Researcher: The target is the YjeF N-terminal domain of Nnr, a bifunctional NAD(P)H-hydrate repair enzyme from Gloeobacter violaceus.

Its sequence is: VQQLEAALFAAGMPVEALMEKAGLRLAAAIAADYPAGGYPRVGVLVGPGHNGGDALVVARELWLVGRSVQVFCPRPPIKPLARAHLDYFQSLGGRVHTGAVPEEPGVDLWVDGLFGFGLERPVAEPYAGLMAQVNASGVPVAAVDLPSGLSSETGEALGGLAVRAARTYCLGLWKRGLWQDAALDWLGVPVRLEIGFSEAQVR

The starting design is a 76-residue minibinder: EPLPRGAKLTPEEKKEFKELEEELVREAKKLIAKGPTILEINRFIDEWARKFRKFPGAPEDLRGSALFKVFSELLK

Folding the sequences together gives this model.
Amino acid sequence: VQQLEAALFAAGMPVEALMEKAGLRLAAAIAADYPAGGYPRVGVLVGPGHNGGDALVVARELWLVGRSVQVFCPRPPIKPLARAHLDYFQSLGGRVHTGAVPEEPGVDLWVDGLFGFGLERPVAEPYAGLMAQVNASGVPVAAVDLPSGLSSETGEALGGLAVRAARTYCLGLWKRGLWQDAALDWLGVPVRLEIGFSEAQVR
Amino acid sequence: EPLPRGAKLTPEEKKEFKELEEELVREAKKLIAKGPTILEINRFIDEWARKFRKFPGAPEDLRGSALFKVFSELLK
């Protein structure tokens, strides 16, 4: 999957364009699966990398159609593209929280944008504590790409902790880890969002 | 509207699940025999995952299932 994204970028696909495309499809799928009538208040968890950027596009799109959206970004600054989306969300009047998440954050749906594919080590603080809090909240989680903390290859929760998703929105190609028995406790309902690879790029 | 995830299969659902697993195995063999592309594999998984979505999906009913074994093997 990493080699595949690299091939897209080498062929000229801008990182910005791919994130926008993935984020728009993700936002549409989440809105369809979790309509405002049942899930009026959305909390979006933003990690340091491109998974957080994808989640911020979701936050933006839900905000623009009138949903109640709060962004939780425990440790800014983040990668430049994700920072641009964070700043834009704020410019639209969206609320961004840094640091600890309150015990009663006023959230009916979590969007998990903390970490996606490529995670190789157990998640460190402050993210690990936040993940545990989210898991304990009883609020359903829509995971971006993979439940945060899960290995994309083995499906194991690295260090024994991952976000427990109600649905996982796999971006692009299926990660083998999502279909391993180890993932069963975390995965929820997996779905794949096509982001437009050609056969030549995936060979 | 929350999906009833984690619930165990009823006896009737177990029978339906088993029948669908058997069909999946047969169709996966046909796919493999054709020398499928990576995108064909991913779209096959999409189709069959959608067919299984009607079941509750409790981990104990899915662990070791043909669903997970077939999909995991196709993605090797």

Where does it sit on the target?

Modeller: Its second and third helices cover a site containing the target's Trp174 and Trp179, nonpolar Leu173, Leu184 and Val202, and charged Arg176, Asp181, Arg192, Glu194 and Glu199. Unless stated otherwise, residue numbers up to 76 are the binder's and higher ones the target's. None of these binders has been made or tested, so all structures and outcomes are predictions.

Researcher: With that design as the baseline, does binding rise after Phe71His?

Modeller: No, it is predicted to fall sharply. Phe71, in the third helix, rests against the target's Trp179. Histidine is smaller and more polar, but the mutant has no reliable placement on the target, so its contacts cannot explain the loss.

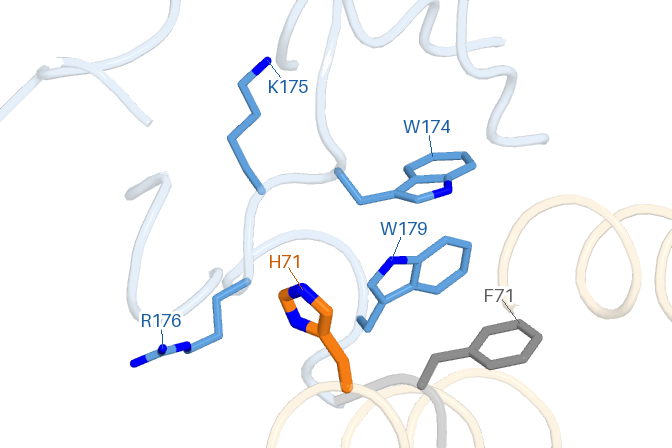
Phe71His near target Trp174, Lys175, Arg176 and Trp179, with the old side chain gray, the new one orange and target residues blue. Here and below, any dashes link polar atoms that lie close in one sampled model; the text goes by what most predictions agree on, which may be fewer bonds.

Researcher: What does pairing Glu13Asp with Phe71His do to binding?

Modeller: It greatly weakens predicted binding. Glu13, in the first helix, has no lasting contact with the target, and aspartate shortens it while keeping the charge. The pose is again uncertain, with no sign that this offsets Phe71His.

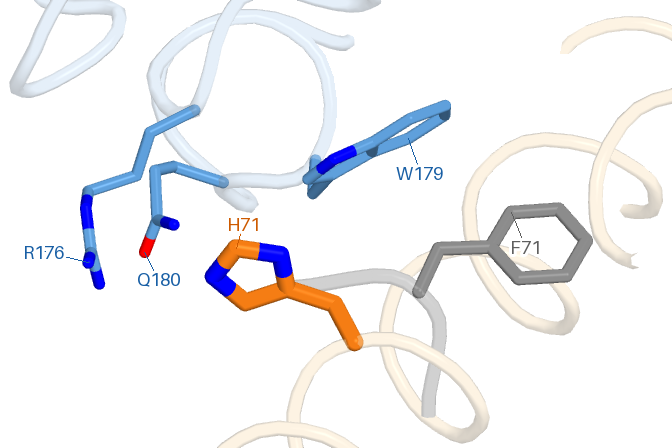
Phe71His with target Arg176, Trp179 and Gln180.

Researcher: Is binding lost with Leu39Glu and Ala66Arg?

Modeller: Yes, modelled binding declines steeply, and no dependable pose emerges. Leu39, in the second helix, lies against Phe197, Ser198, Glu199 and Val202, while Ala66 in the third makes no consistent contact. An acid beside Glu199 could be unfavorable, but the bulky new arginine may also contribute.

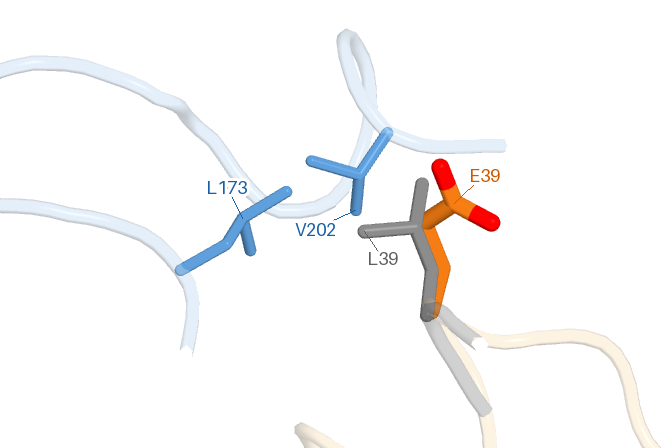
Leu39Glu near target Leu173 and Val202, with the old binder overlaid on the new pose.

Researcher: Does binding rise after Phe68Tyr?

Modeller: No, it is predicted to fall. Phe68, in the third helix, nestles among Trp179, Gln180, Leu184 and Leu187. Tyrosine loses Leu187, and elsewhere the binder's Thr37 loses its hydrogen bond to Glu199. The added hydroxyl may fit poorly in this largely nonpolar patch.

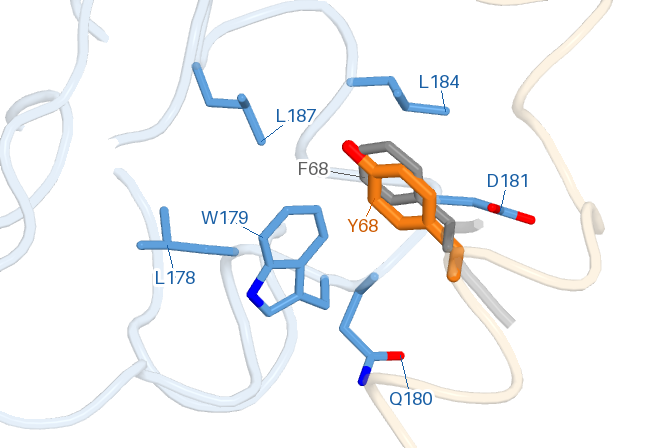
Phe68Tyr among target Trp179, Gln180, Leu184 and Leu187.

Researcher: What do Phe68Tyr and Lys76Ala do together?

Modeller: They probably weaken binding in the prediction. Tyrosine keeps the phenylalanine's neighbors this time. At the binder's tail, alanine removes a positive charge beside the target's Arg176 but hardly reaches that residue, so any relief from repulsion may be offset by lost packing.

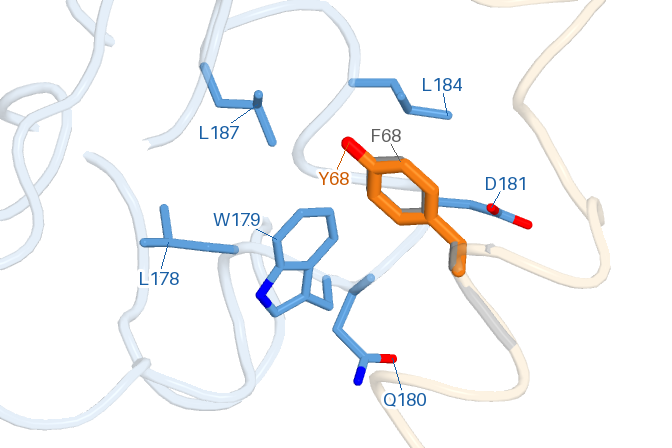
Phe68Tyr beside target Trp179, Gln180, Leu184 and Leu187.

Researcher: Is binding lost with Ile38Lys and Lys76Asp?

Modeller: No, it is predicted to be preserved. Asp76 turns a like-charge pairing with Arg176 into a salt bridge, though the binder's Ser72 loses its hydrogen bonds to that arginine. In the second helix, Lys38 keeps isoleucine's contact with Val202 but not Leu173. Gains and losses may cancel.

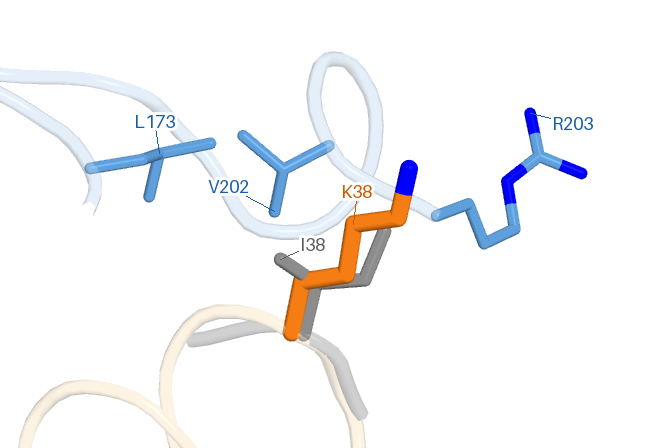
Ile38Lys with target Leu173, Val202 and Arg203.

Researcher: Does binding rise after Arg53Ser?

Modeller: No, computed binding stays flat. Arg53, in the second helix, leans on Val189, which the short serine only grazes. Elsewhere, Glu199 trades its hydrogen bond with Thr37 for a salt bridge with Arg43. The long side chain at 53 seems dispensable here.

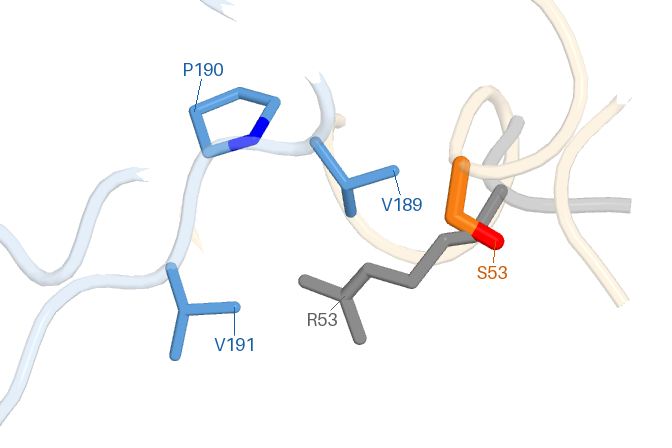
Arg53Ser near target Val189, Pro190 and Val191.

Researcher: What do Ile45Val and Phe71His do to binding?

Modeller: They severely weaken predicted binding, leaving no trustworthy pose. Ile45, in the second helix, touches both Trp174 and Trp179, and valine offers less reach. Since Phe71His alone already causes a large loss, the valine's effect cannot be read from this mutant.

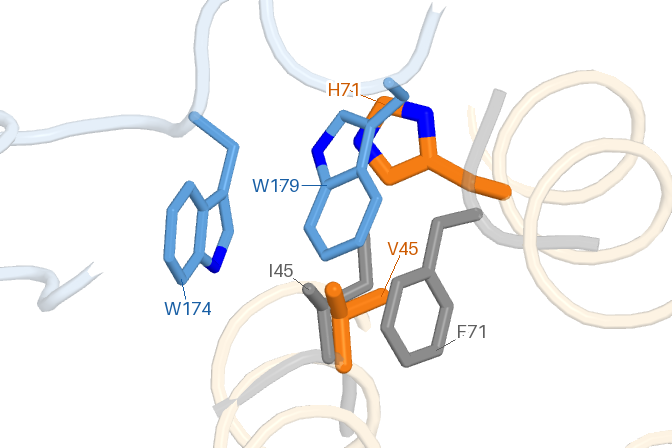
Ile45Val and Phe71His with target Trp174 and Trp179.

Researcher: Is binding lost with Phe71Leu?

Modeller: No, a gain is predicted, and this mutant becomes the baseline. Leucine keeps the contact with Trp179. The binder's Asn42 adds a backbone hydrogen bond to Trp174, Ala49 reaches that tryptophan, and Arg5 meets Arg164, although Ser72 loses its side-chain hydrogen bonds. The smaller leucine may let the helices settle more favorably.

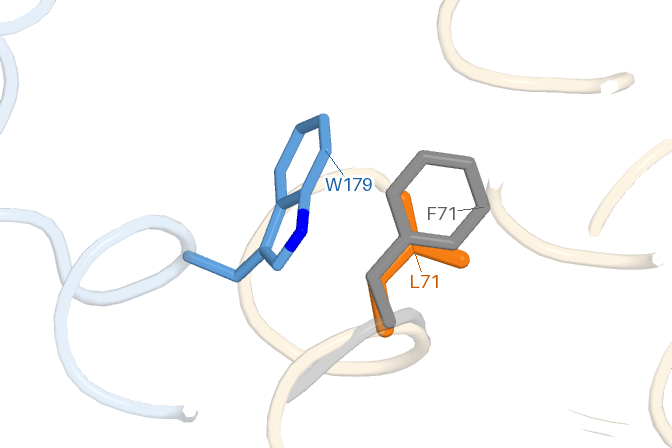
Phe71Leu beside target Trp179.

Researcher: Does binding rise after Arg5His and Ile45Asn?

Modeller: No, it is predicted to fall far below the baseline, with no clear pose. Arg5, in the opening loop, lies against Arg164 and hydrogen-bonds to the backbone of Ala165. Swapping Ile45 for a polar amide plausibly spoils the packing against both tryptophans, but neither edit is isolated.

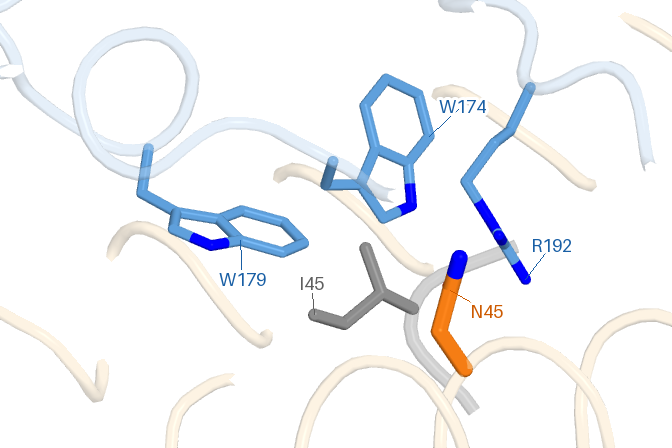
Ile45Asn with target Trp174, Trp179 and Arg192.

Researcher: What do Arg5Glu and Thr37Arg do to binding?

Modeller: They weaken modelled binding. Glu5 gives up the arginine's hold on the target, although the binder's Glu1 forms a salt bridge with Arg164. In the loop before the second helix, Arg37 abandons threonine's hydrogen bond to Glu199 and lies against Arg203, another positive residue. Either change could be costly.

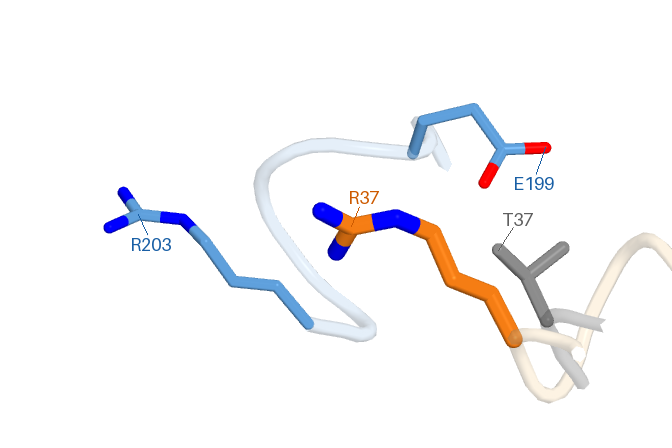
Thr37Arg with target Glu199 and Arg203.

Researcher: Is binding lost with Ile38Thr and Pro56Phe?

Modeller: No, it is predicted to improve, and both edits join the baseline. Pro56, late in the second helix, touches only Gly188, whereas phenylalanine reaches Trp179, Val189 and Pro190. The binder's Leu67 also meets Trp179. Thr38 keeps Leu173 and Val202 but loses Arg203. Covering more nonpolar surface with the ring is a plausible cause, though the gain belongs to the pair.

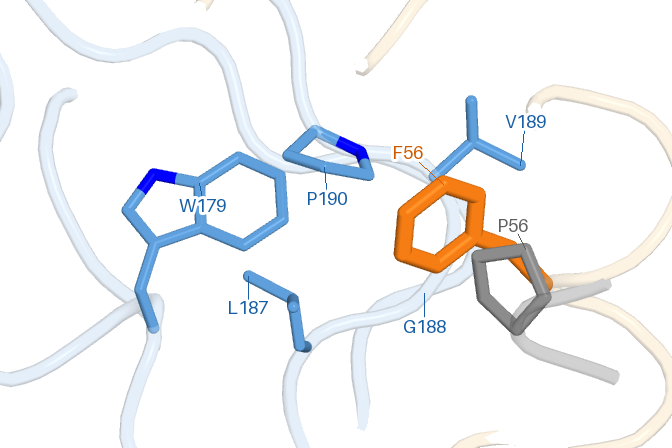
Pro56Phe among target Trp179, Leu187, Gly188, Val189 and Pro190.

Researcher: Does binding rise after Gly64Asn and Leu71Glu?

Modeller: No, computed binding stays level, and the baseline stands. Asn64, in the loop before the third helix, keeps glycine's hydrogen bond to Asp181, which uses the binder's backbone. Glu71 still lies against Trp179, and Ser72 regains a hydrogen bond to Arg176. In this setting, position 71 apparently tolerates even a charge.

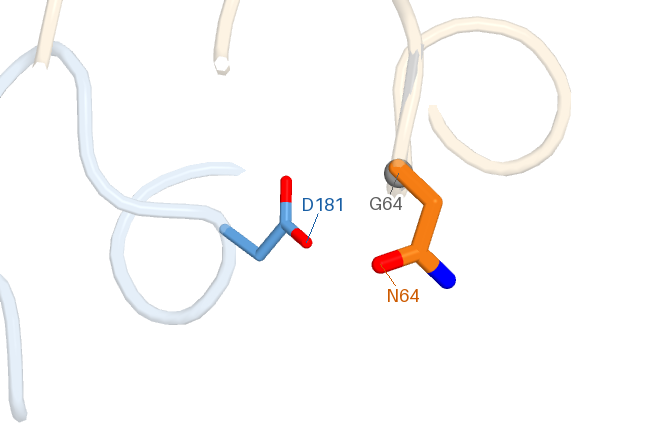
Gly64Asn beside target Asp181.

Researcher: What do Pro59Ile and Leu71His do to binding?

Modeller: They slightly strengthen predicted binding, and both are carried forward. Loop residue Pro59 rests on Leu184, while isoleucine only brushes Leu184 and Asp185. His71 keeps the Trp179 contact. Ser72 and Lys76 gain contacts with Arg176, but Arg63 loses its salt bridge to Asp185. Histidine at 71 is very costly in the starting design, and the contacts do not settle why it is acceptable here. Perhaps Phe56 now gives enough support around Trp179.

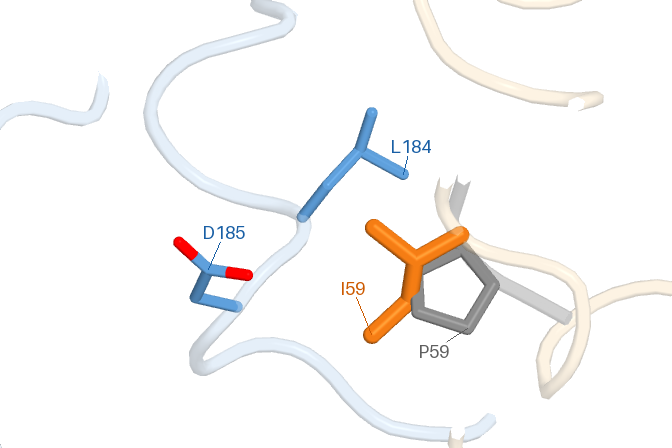
Pro59Ile near target Leu184 and Asp185.

Researcher: Is binding lost with Asn42Trp?

Modeller: No, it is expected to be preserved, and the baseline is unchanged. Asn42, in the second helix, touches Leu173, Trp174 and Arg192. Tryptophan also reaches Gly172, Phe197 and Val202, but gives up the side-chain hydrogen bond to the backbone of Trp174, while Thr38 loses Leu173. The extra packing may merely repay those losses.

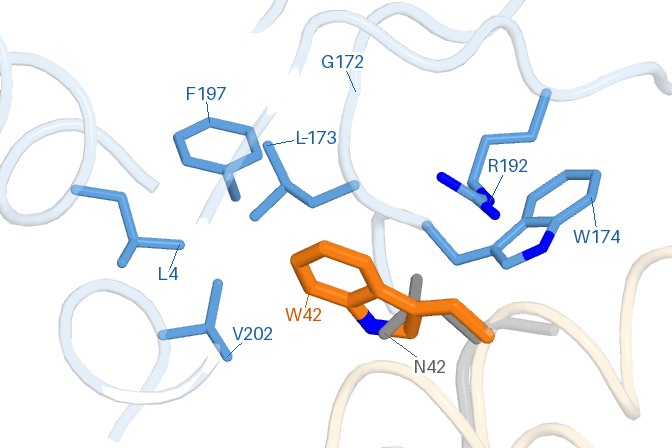
Asn42Trp among the target's Leu4, Gly172, Leu173, Trp174, Arg192, Phe197 and Val202.

Researcher: Does binding rise after Leu62Met and Phe68Gly?

Modeller: No, modelled binding stays flat, and neither edit is kept. Met62 takes over leucine's loop contact with Leu184. Gly68 loses nearly all the ring's packing, just skimming Trp179. Phe56 now reaches Leu187, and Arg5 and Thr38 gain polar contacts. These may compensate, but they do not fully explain why removing the ring costs so little.

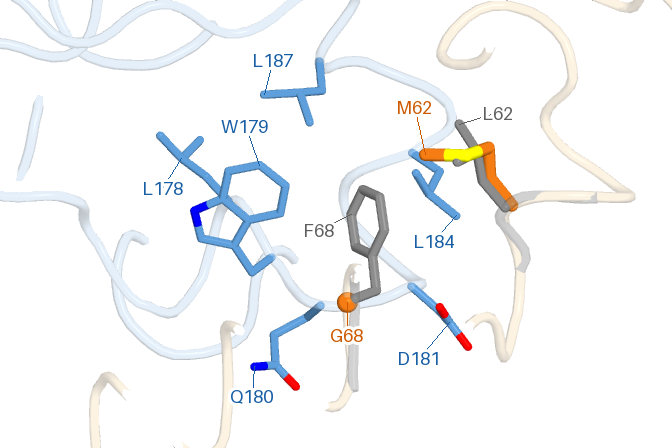
Phe68Gly and Leu62Met with target Trp179, Gln180, Leu184 and Leu187.

Researcher: What do Leu39Glu and His71Phe do to binding?

Modeller: They slightly weaken predicted binding. Phe71 touches Trp179 as histidine does. Glu39 loses leucine's contacts with Phe197, Ser198 and Val202 and sits near the acidic Glu194 and Glu199. Lost packing and repulsion could explain the decline, though its small size suggests that the cost of Glu39 depends on the rest of the binder.

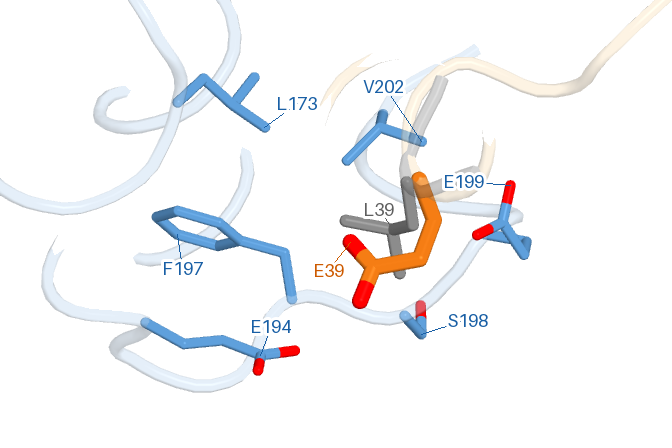
Leu39Glu near target Glu194, Phe197, Ser198, Glu199 and Val202.

Researcher: Which design is best overall?

Modeller: The baseline carrying Ile38Thr, Pro56Phe, Pro59Ile and Phe71His, the last reached by way of leucine. Its predicted binding is far better than the starting design's, and its interface is modelled with confidence.

Its sequence is: EPLPRGAKLTPEEKKEFKELEEELVREAKKLIAKGPTTLEINRFIDEWARKFRKFFGAIEDLRGSALFKVHSELLK

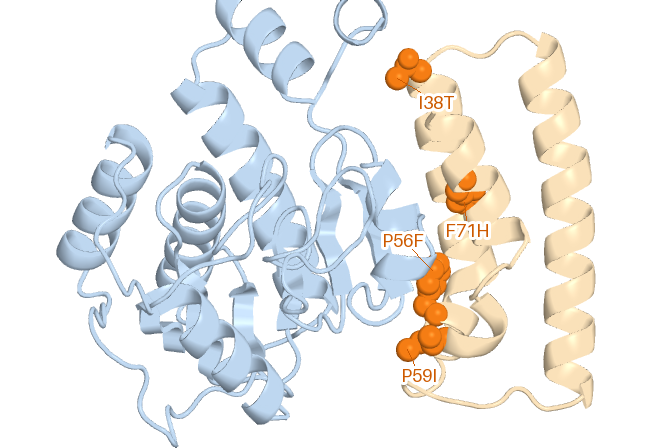
The whole final complex, with the target pale blue, the binder pale orange and side chains that differ from the start shown as orange spheres.

Researcher: What does this target want from a binder?

Modeller: The predictions favor largely nonpolar cover for its two tryptophans. The binder's Ile45 and Leu75 touch both, while Ala49, Leu67 and Phe68 gather around Trp179, and an aromatic ring at 56 extends that cover to Val189 and Pro190. Leucine at 39 suits the patch around Phe197 and Val202.

Polar contacts surround this core. Thr37 hydrogen-bonds to Glu199, Asn42 to Trp174, the backbone at 64 to Asp181, and Ser72 to Arg176 and Gln180. Arg43 and Asp46 form salt bridges with Glu194 and Arg192, respectively.

Position 71 depends on context: leucine is favored over phenylalanine in the starting design, and histidine is accepted only alongside other edits. The predictions argue against tyrosine at 68 and, with the uncertainty of paired edits, against asparagine at 45, glutamate at 39, and Glu5 combined with Arg37. Extra bulk at 42 brings no computed gain, so the favored approach is to add nonpolar packing while keeping the existing hydrogen bonds to Trp174.